# Side-chain swaps in a minibinder against a Chitinophaga HEPN protein

The target is a HEPN domain-containing protein from Chitinophaga.

Target sequence: MSNAPSFKEKANQNLISAKLLIDKHIYCSSVHCSFYYCLQNLLHVLFTKKKYDKAQFIADTKNNNTGTHLQASKLIGIEIAKVNMEDYKWYQKHFPELKKLREKADYSDEFIAQEEVHEALNKAQSIATLVNKI

Starting binder sequence: NDDDEDYEALLELLADLQIAMNKLSEEAKASRSDKAAKKKLEKEIKKLAKEVRSSPAYKKYHGDVDEIVSEVLDILAEIQNQ

Here is the predicted structure of the unmutated complex.
Amino acid sequence: MSNAPSFKEKANQNLISAKLLIDKHIYCSSVHCSFYYCLQNLLHVLFTKKKYDKAQFIADTKNNNTGTHLQASKLIGIEIAKVNMEDYKWYQKHFPELKKLREKADYSDEFIAQEEVHEALNKAQSIATLVNKI
Amino acid sequence: NDDDEDYEALLELLADLQIAMNKLSEEAKASRSDKAAKKKLEKEIKKLAKEVRSSPAYKKYHGDVDEIVSEVLDILAEIQNQ
């Protein structure tokens, strides 16, 4: 019997969806999927490779008064910096930009331009590559 | 070892500083900003910047870390002058 989908498997489904949605010119939903591809790779690395405790992670989001996205980004940033400070600086610039694109896609009344949908996909893939090698 | 622990403590402070700045930036852009929340975040950012610069690991990692801290403080000053 197969197990329930892992964060890695869910992330890959989001990547496939993001690419298909670009092909169909459904840009807002594509940006949404690109962001969650990225986020689910962060969670995969934290809980499976870096062995962070899930209960402690949830408790820390309450203690820091932060959302799940920012807490995951914080912990991944620390792990990247342990390996390479230049990659940390790159990550700290690009993850907030990707998050902002997703907020625009999900919550604004503005259209997502073609260059923005590709920016989101490219950033998400670059961040996923970076975090999976740490 | 002690150097690794000091570096991790520095990284924790730096991450907290950047989160606080992100929250302040969002509060400053909100159409219905909370003045008390904004002021609290401004004080938190100043405190965290001082803690980063006082960290035991700061001298060893000064160049890259101080570039980040200086940028945060510049953005804080711009928001306070609005």
């Amino acid at each position: 019997m197969s197990n329930a989908p892992s964060f890695k498997e869910k992330a890959n489904q989001n990547l496939i969806s993001a690419k298909l949605l670009i092909d169909k010119h459904i840009y807002c939903s594509s940006v949404h999927c690109s962001f969650y591809y990225c986020l689910q790779n962060l969670l995969h690395v934290l809980f499976t490779k870096k062995k962070y405790d899930k209960a402690q992670f949830i408790a820390d989001t309450k203690n820091n008064n932060t959302g799940t996205h920012l807490q995951a980004s914080k912990l991944i940033g620390i792990e990247i910096a342990k390996v390479n400070m230049e990659d940390y600086k790159w990550y700290q610039k690009h993850f907030p930009e990707l998050k902002k694109l997703r907020e625009k896609a999900d919550y604004s009344d503005e259209f997502i331009a073609q260059e923005e949908v590709h920016e989101a996909l490219n950033k998400a893939q670059s961040i996923a590559t970076l975090v999976n090698k740490i | 070892n002690d150097d690794d622990e000091d570096y991790e403590a520095l990284l924790e402070l730096l991450a907290d500083l950047q989160i606080a700045m992100n929250k302040l930036s969002e509060e400053a852009k909100a159409s219905r900003s909370d003045k008390a929340a904004k002021k609290k975040l401004e004080k938190e950012i100043k405190k965290l910047a001082k803690e980063v610069r006082s960290s035991p690991a700061y001298k060893k990692y000064h160049g890259d870390v101080d570039e980040i801290v200086s940028e945060v403080l510049d953005i804080l000053a711009e928001i306070q002058n609005q």

All structures and binding outcomes here are computed predictions, not measurements.

## Trial 1: valine in place of Tyr7, tryptophan in place of Glu12

Problem: In the binder's first helix, Tyr7 hydrogen-bonds to the backbone of target Ala81 and rests on Met85, while Glu12 forms a salt bridge with target Lys74. How do these swaps fare?

Solution: The design ranks far worse, with no reliable bound arrangement. Valine lacks tyrosine's hydroxyl and tryptophan lacks glutamate's charge, so either loss could matter. The starting binder remains the working design.

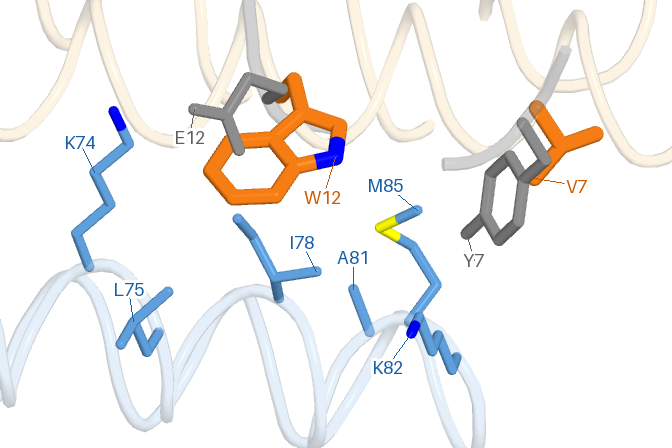
Valine in place of Tyr7 and tryptophan in place of Glu12 near target Lys74, Ala81 and Met85, with old side chains gray, new ones orange and target residues blue. Each close-up shows one of several predicted models, with close polar atoms joined by dashes; only those that persist from model to model count as bonds in the text.

## Trial 2: leucine in place of Glu8

Problem: Binder Glu8 lies against target Lys82 and forms a salt bridge with it. What does leucine do here?

Solution: Predicted affinity is lower, and the swap is dropped. The binder's placement becomes uncertain, perhaps because leucine cannot complement lysine's charge.

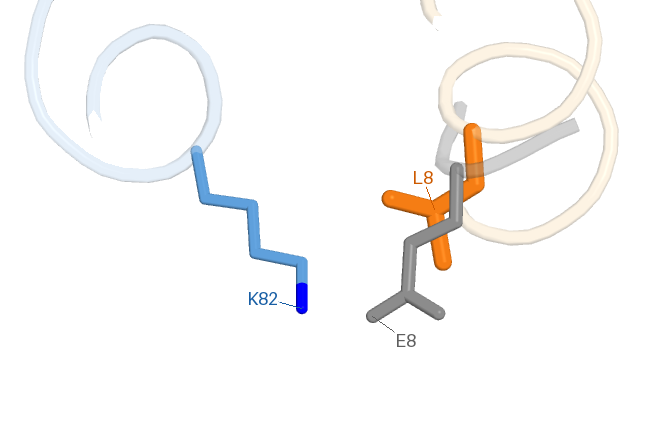
Leucine in place of Glu8, beside target Lys82.

## Trial 3: methionine in place of Asn22, aspartate in place of Glu26

Problem: Further along the binder's first helix, Asn22 has no stable partner, and Glu26 sits near the like-charged target Glu103. What follows?

Solution: Predicted affinity is higher, making this the working design. Met22 nestles against target Leu70, Phe95, Pro96 and Lys99, plausibly covering an unused hydrophobic patch. Asp26 gains a salt bridge to target Lys99, though Glu103 stays close. Either swap may contribute.

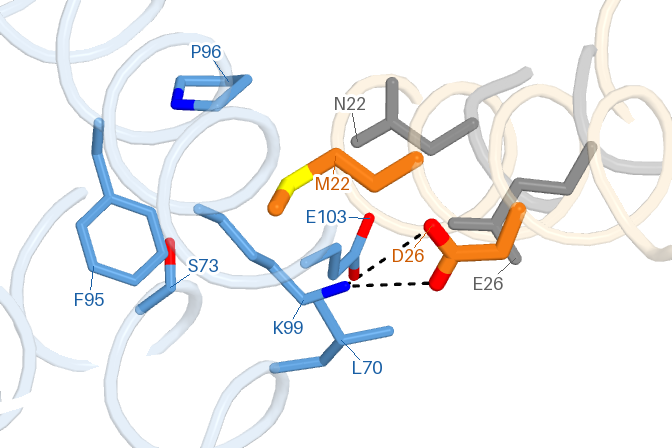
Methionine in place of Asn22 and aspartate in place of Glu26, near target Leu70, Phe95, Pro96 and Lys99.

## Trial 4: alanine in place of Glu8

Problem: Binder Glu8 now simply leans on target Lys82. How does a smaller residue compare?

Solution: It ranks worse and is discarded. Ala8 makes no lasting target contact. Since leucine also lost ground, glutamate's charge may matter as well as its reach.

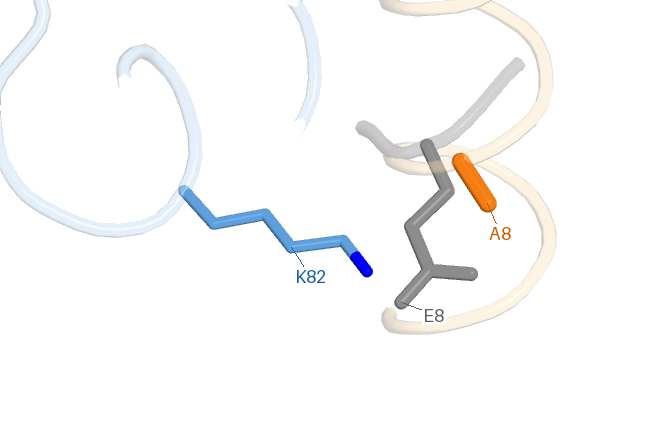
Alanine in place of Glu8, with target Lys82.

## Trial 5: isoleucine in place of Leu11, asparagine in place of Gln18

Problem: Binder Leu11 touches target Ile78, Ala81 and Lys82. Binder Gln18 lies against target Gln92 and hydrogen-bonds to its backbone. What do two conservative swaps bring?

Solution: The pair ranks far better and joins the working design. Ile11 touches target Ile78 and Ala81, while Asn18 hydrogen-bonds to both the backbone and side chain of Gln92. The backbone of binder Leu14 also bonds to target Tyr88. The helix may seat more snugly, though neither swap can be credited alone.

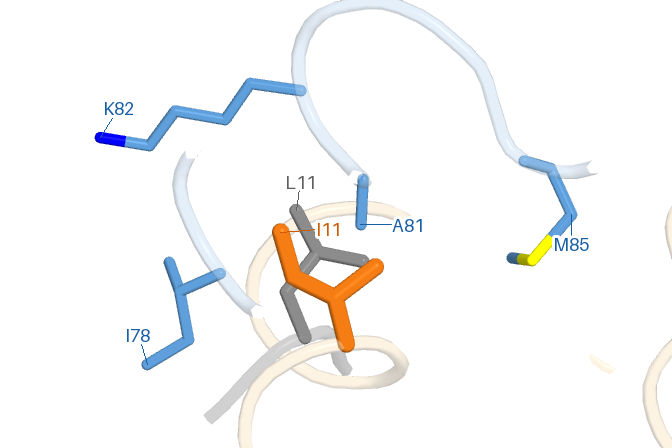
Isoleucine in place of Leu11, near target Ile78, Ala81 and Lys82.

## Trial 6: valine in place of Ile11, lysine in place of Asp26

Problem: Binder Ile11 sits on target Ile78 and Ala81, and binder Asp26 pairs with target Lys99 near Glu103. Which way does the ranking move?

Solution: The design ranks far worse and is set aside. Val11 keeps both partners, but Lys26 loses the salt bridge and only grazes target Glu103. Binder Leu14 and Asn18 each lose a hydrogen bond. Reversed charge beside target Lys99, or less bulk at position 11, could be responsible.

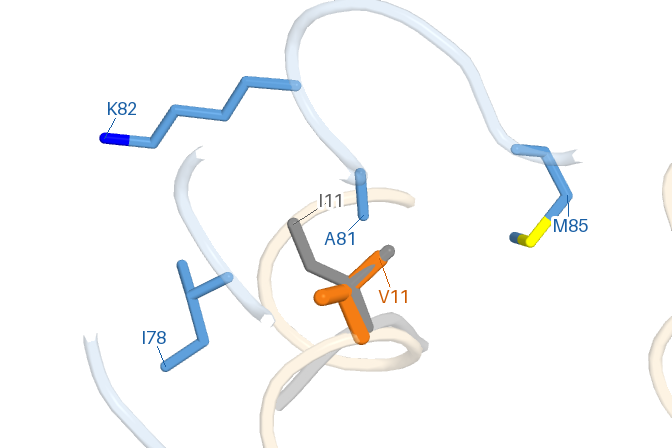
Valine in place of Ile11, near target Ile78 and Ala81.

## Trial 7: leucine in place of Glu12, valine in place of Glu71

Problem: Binder Glu12 pairs with target Lys74, while Glu71, in the binder's third helix, brushes target Gln92 and Lys93. What happens without these acids?

Solution: Predicted affinity is far lower, so both glutamates stay. Leu12 meets target Ile78, and Val71 finds no consistent partner. The added hydrophobic contact probably cannot make up for the Lys74 salt bridge, although both swaps may cost something.

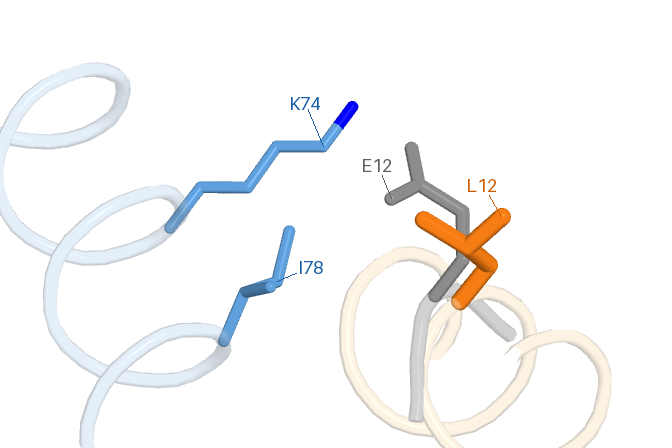
Leucine in place of Glu12, near target Lys74 and Ile78.

## Trial 8: valine in place of Asp64

Problem: In the third helix, binder Asp64 touches target Met85 and Lys89, forming a salt bridge with the latter, close to the acidic Glu86. How does valine compare?

Solution: Valine ranks better and enters the working design. It lies against target Met85, Glu86 and Lys89, and binder Glu71 gains a salt bridge to target Lys93. Relief of repulsion and better nonpolar contact apparently outweigh the lost charge pair.

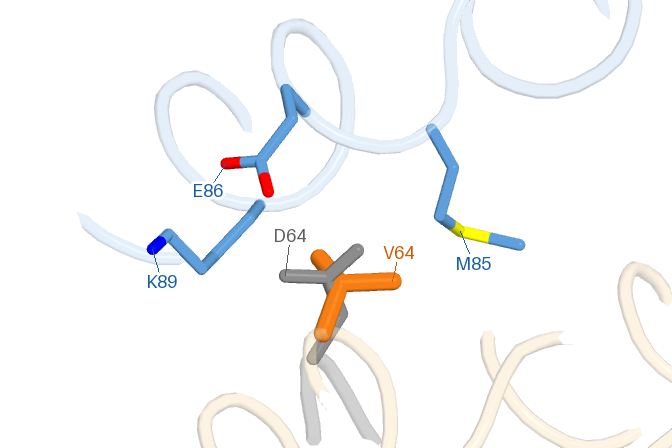
Valine in place of Asp64, with target Met85, Glu86 and Lys89.

## Trial 9: serine in place of Ala15, leucine in place of Lys23

Problem: Binder Ala15 touches target Ile78. Binder Lys23 reaches a target loop region, hydrogen-bonding to the backbones of Asn64 and Asn65 and touching Thr66. What is the result?

Solution: A far worse ranking rules out this pair. Ser15 hydrogen-bonds to target Tyr88 and Leu23 meets Leu70, but the old contacts disappear. Leucine's side chain cannot donate hydrogen bonds, and serine may suit the nonpolar spot poorly.

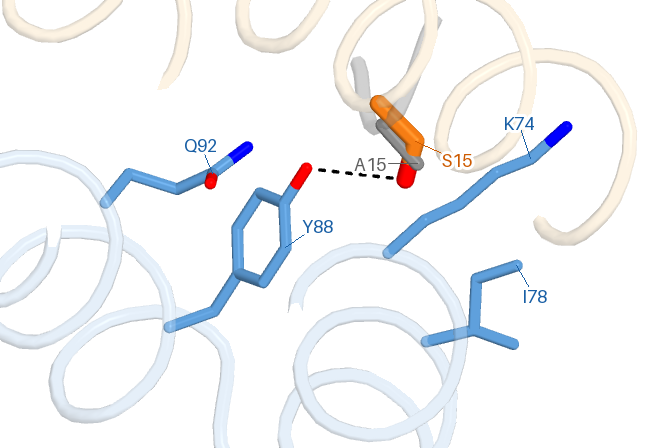
Serine in place of Ala15, near target Ile78 and Tyr88.

## Trial 10: arginine in place of Val72, leucine in place of Gln80

Problem: In the binder's third helix, Val72 only skims target Gln92, and Gln80 has no regular target contact. How does the design respond?

Solution: It ranks far worse, and neither swap is kept. Arg72 reaches target Pro96, while Leu80 remains unengaged. Binder Asn18 loses its bond to the backbone of target Gln92, hinting that arginine disturbs this site.

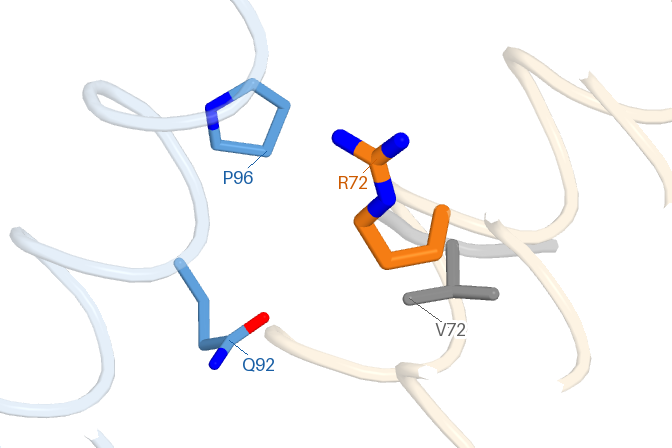
Arginine in place of Val72, near target Gln92 and Pro96.

## Trial 11: arginine in place of Val72

Problem: Binder Val72 makes only glancing contact with target Gln92. What does arginine do alone?

Solution: Predicted affinity is lower, so valine stays. Arg72 hydrogen-bonds to the backbone and side chain of target Gln92, while binder Asn18 loses both equivalent bonds. Arginine seems to displace a better-placed partner.

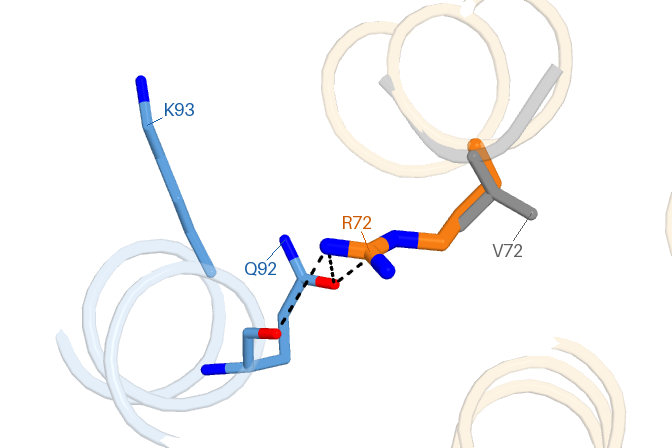
Arginine in place of Val72, near target Gln92 and Lys93.

## Trial 12: isoleucine in place of Val64, glutamine in place of Glu71

Problem: Binder Val64 rests on target Met85, Glu86 and Lys89, and binder Glu71 pairs with target Lys93. Where does this variant land?

Solution: It ranks about the same, leaving the working design unchanged. Ile64 keeps valine's partners. Gln71 touches target Lys93 and hydrogen-bonds to the Lys89 backbone. Binder Ile68 gains contacts while Asn18 loses its bonds to target Gln92, so gains and losses may cancel.

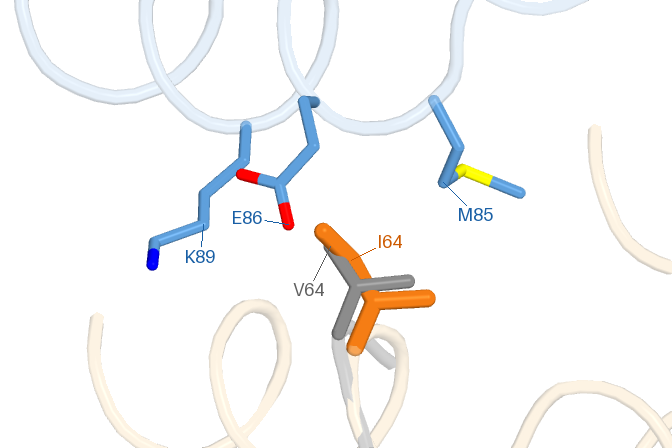
Isoleucine in place of Val64, with target Met85, Glu86 and Lys89.

## Trial 13: leucine in place of Glu8, arginine in place of Val72

Problem: Binder Glu8 now just grazes target Lys82, as binder Val72 does target Gln92. How do these swaps behave together?

Solution: The combination ranks worse and is dropped. Leu8 lies against target Lys82, and Arg72 touches and hydrogen-bonds to Gln92. Binder Asn18 again loses both bonds to that glutamine, consistent with competition for it.

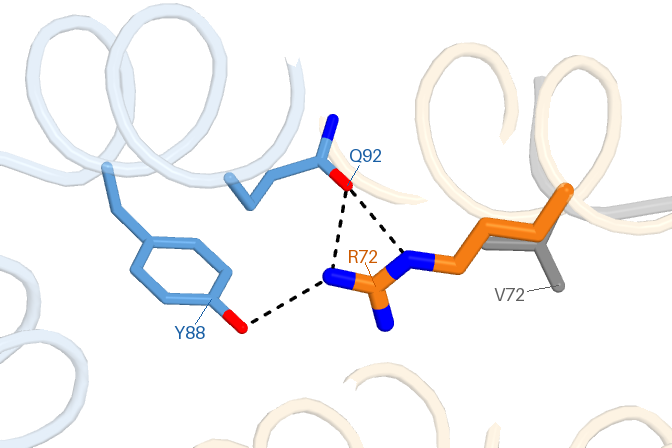
Arginine in place of Val72, near target Tyr88 and Gln92.

## Trial 14: glutamine in place of Leu10, leucine in place of Ile11

Problem: Binder Leu10 brushes target Met85, and binder Ile11 now contacts target Ile78, Ala81 and Lys82. What changes?

Solution: Predicted affinity is lower, and the swaps are discarded. Gln10 has no steady partner, Leu11 loses target Ile78, and binder Leu14 loses its bond to target Tyr88. Isoleucine's shape may fit better, but glutamine's effect cannot be separated.

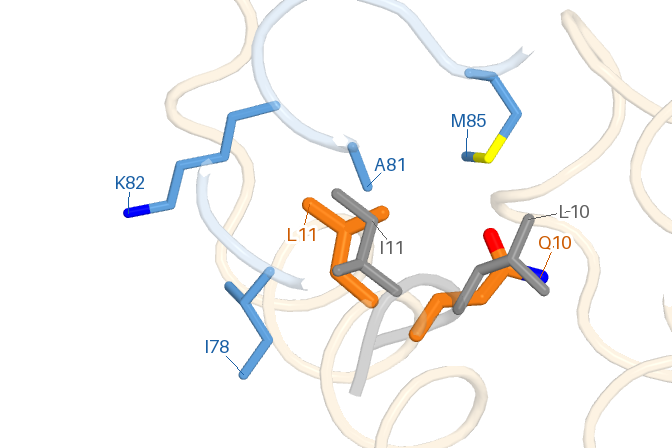
Glutamine in place of Leu10 and leucine in place of Ile11, near target Ile78, Ala81 and Met85.

## Trial 15: methionine in place of Ile19, valine in place of Ile68

Problem: Binder Ile19 touches target Leu70 and Lys74, while binder Ile68 touches target Tyr88, Lys89 and Gln92. How do these hydrophobic swaps fare?

Solution: They rank far worse, so both isoleucines remain. Met19 additionally reaches target Thr66, and Val68 loses Gln92. Binder Lys23 gives up target Asn65 and Thr66, perhaps crowded by methionine, and binder Asn18 loses a hydrogen bond.

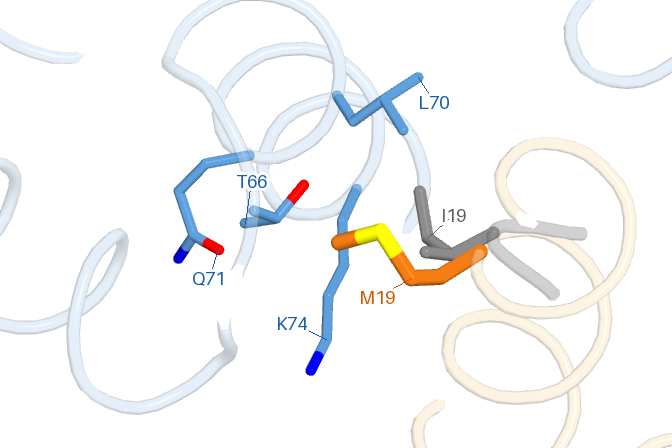
Methionine in place of Ile19, near target Thr66, Leu70 and Lys74.

## Trial 16: arginine in place of Glu12, valine in place of Ile68

Problem: Binder Glu12 pairs with target Lys74, and binder Ile68 sits against target Tyr88, Lys89 and Gln92. What is the effect?

Solution: Predicted affinity is lower, and the working design stands. Val68 keeps all three partners here, whereas Arg12 loses the salt bridge and merely skims target Ile78. That lost charge pair is the likelier cause, though valine may contribute.

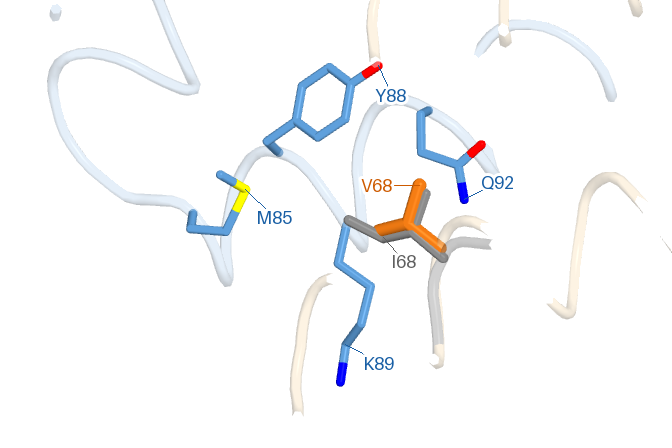
Valine in place of Ile68, near target Tyr88, Lys89 and Gln92.

## The best design and what the target wants

The best design ranks far better than the start and has a confidently predicted interface. It carries isoleucine in place of Leu11, asparagine in place of Gln18, methionine in place of Asn22, aspartate in place of Glu26 and valine in place of Asp64.

Final binder sequence: NDDDEDYEALIELLADLNIAMMKLSDEAKASRSDKAAKKKLEKEIKKLAKEVRSSPAYKKYHGVVDEIVSEVLDILAEIQNQ

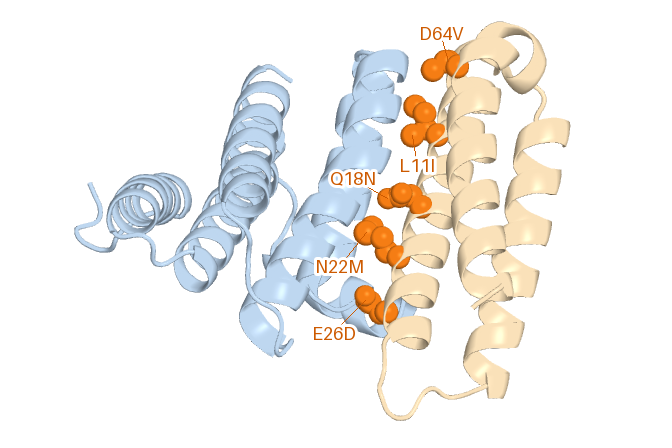
The final complex, with the target pale blue, the binder pale orange and changed side chains as orange spheres.

The predictions favor nonpolar contacts along the binder's first and third helices: Tyr7 and Ile11 around target Ala81, Ala15 on target Ile78, Ile19 and Met22 around target Leu70, and Ile68 on target Tyr88. Binder position 64 suits a branched hydrophobic residue beside target Met85 and Glu86.

They also favor a short amide at binder position 18 for target Gln92, and lysine at 23 for the backbone of target Asn64 and Asn65. Binder acids complement the target's lysines: Glu12 and Asp16 meet Lys74, Asp26 meets Lys99, Glu67 meets Lys89 and Glu71 meets Lys93. Many of these preferences rest on paired swaps or on contacts alone.

The predictions argue against an acid at binder position 64, arginine at 72, leucine or alanine at 8, and giving up the negative charge at 12 or 26. A new contact appears to be worth little when it displaces a well-placed one.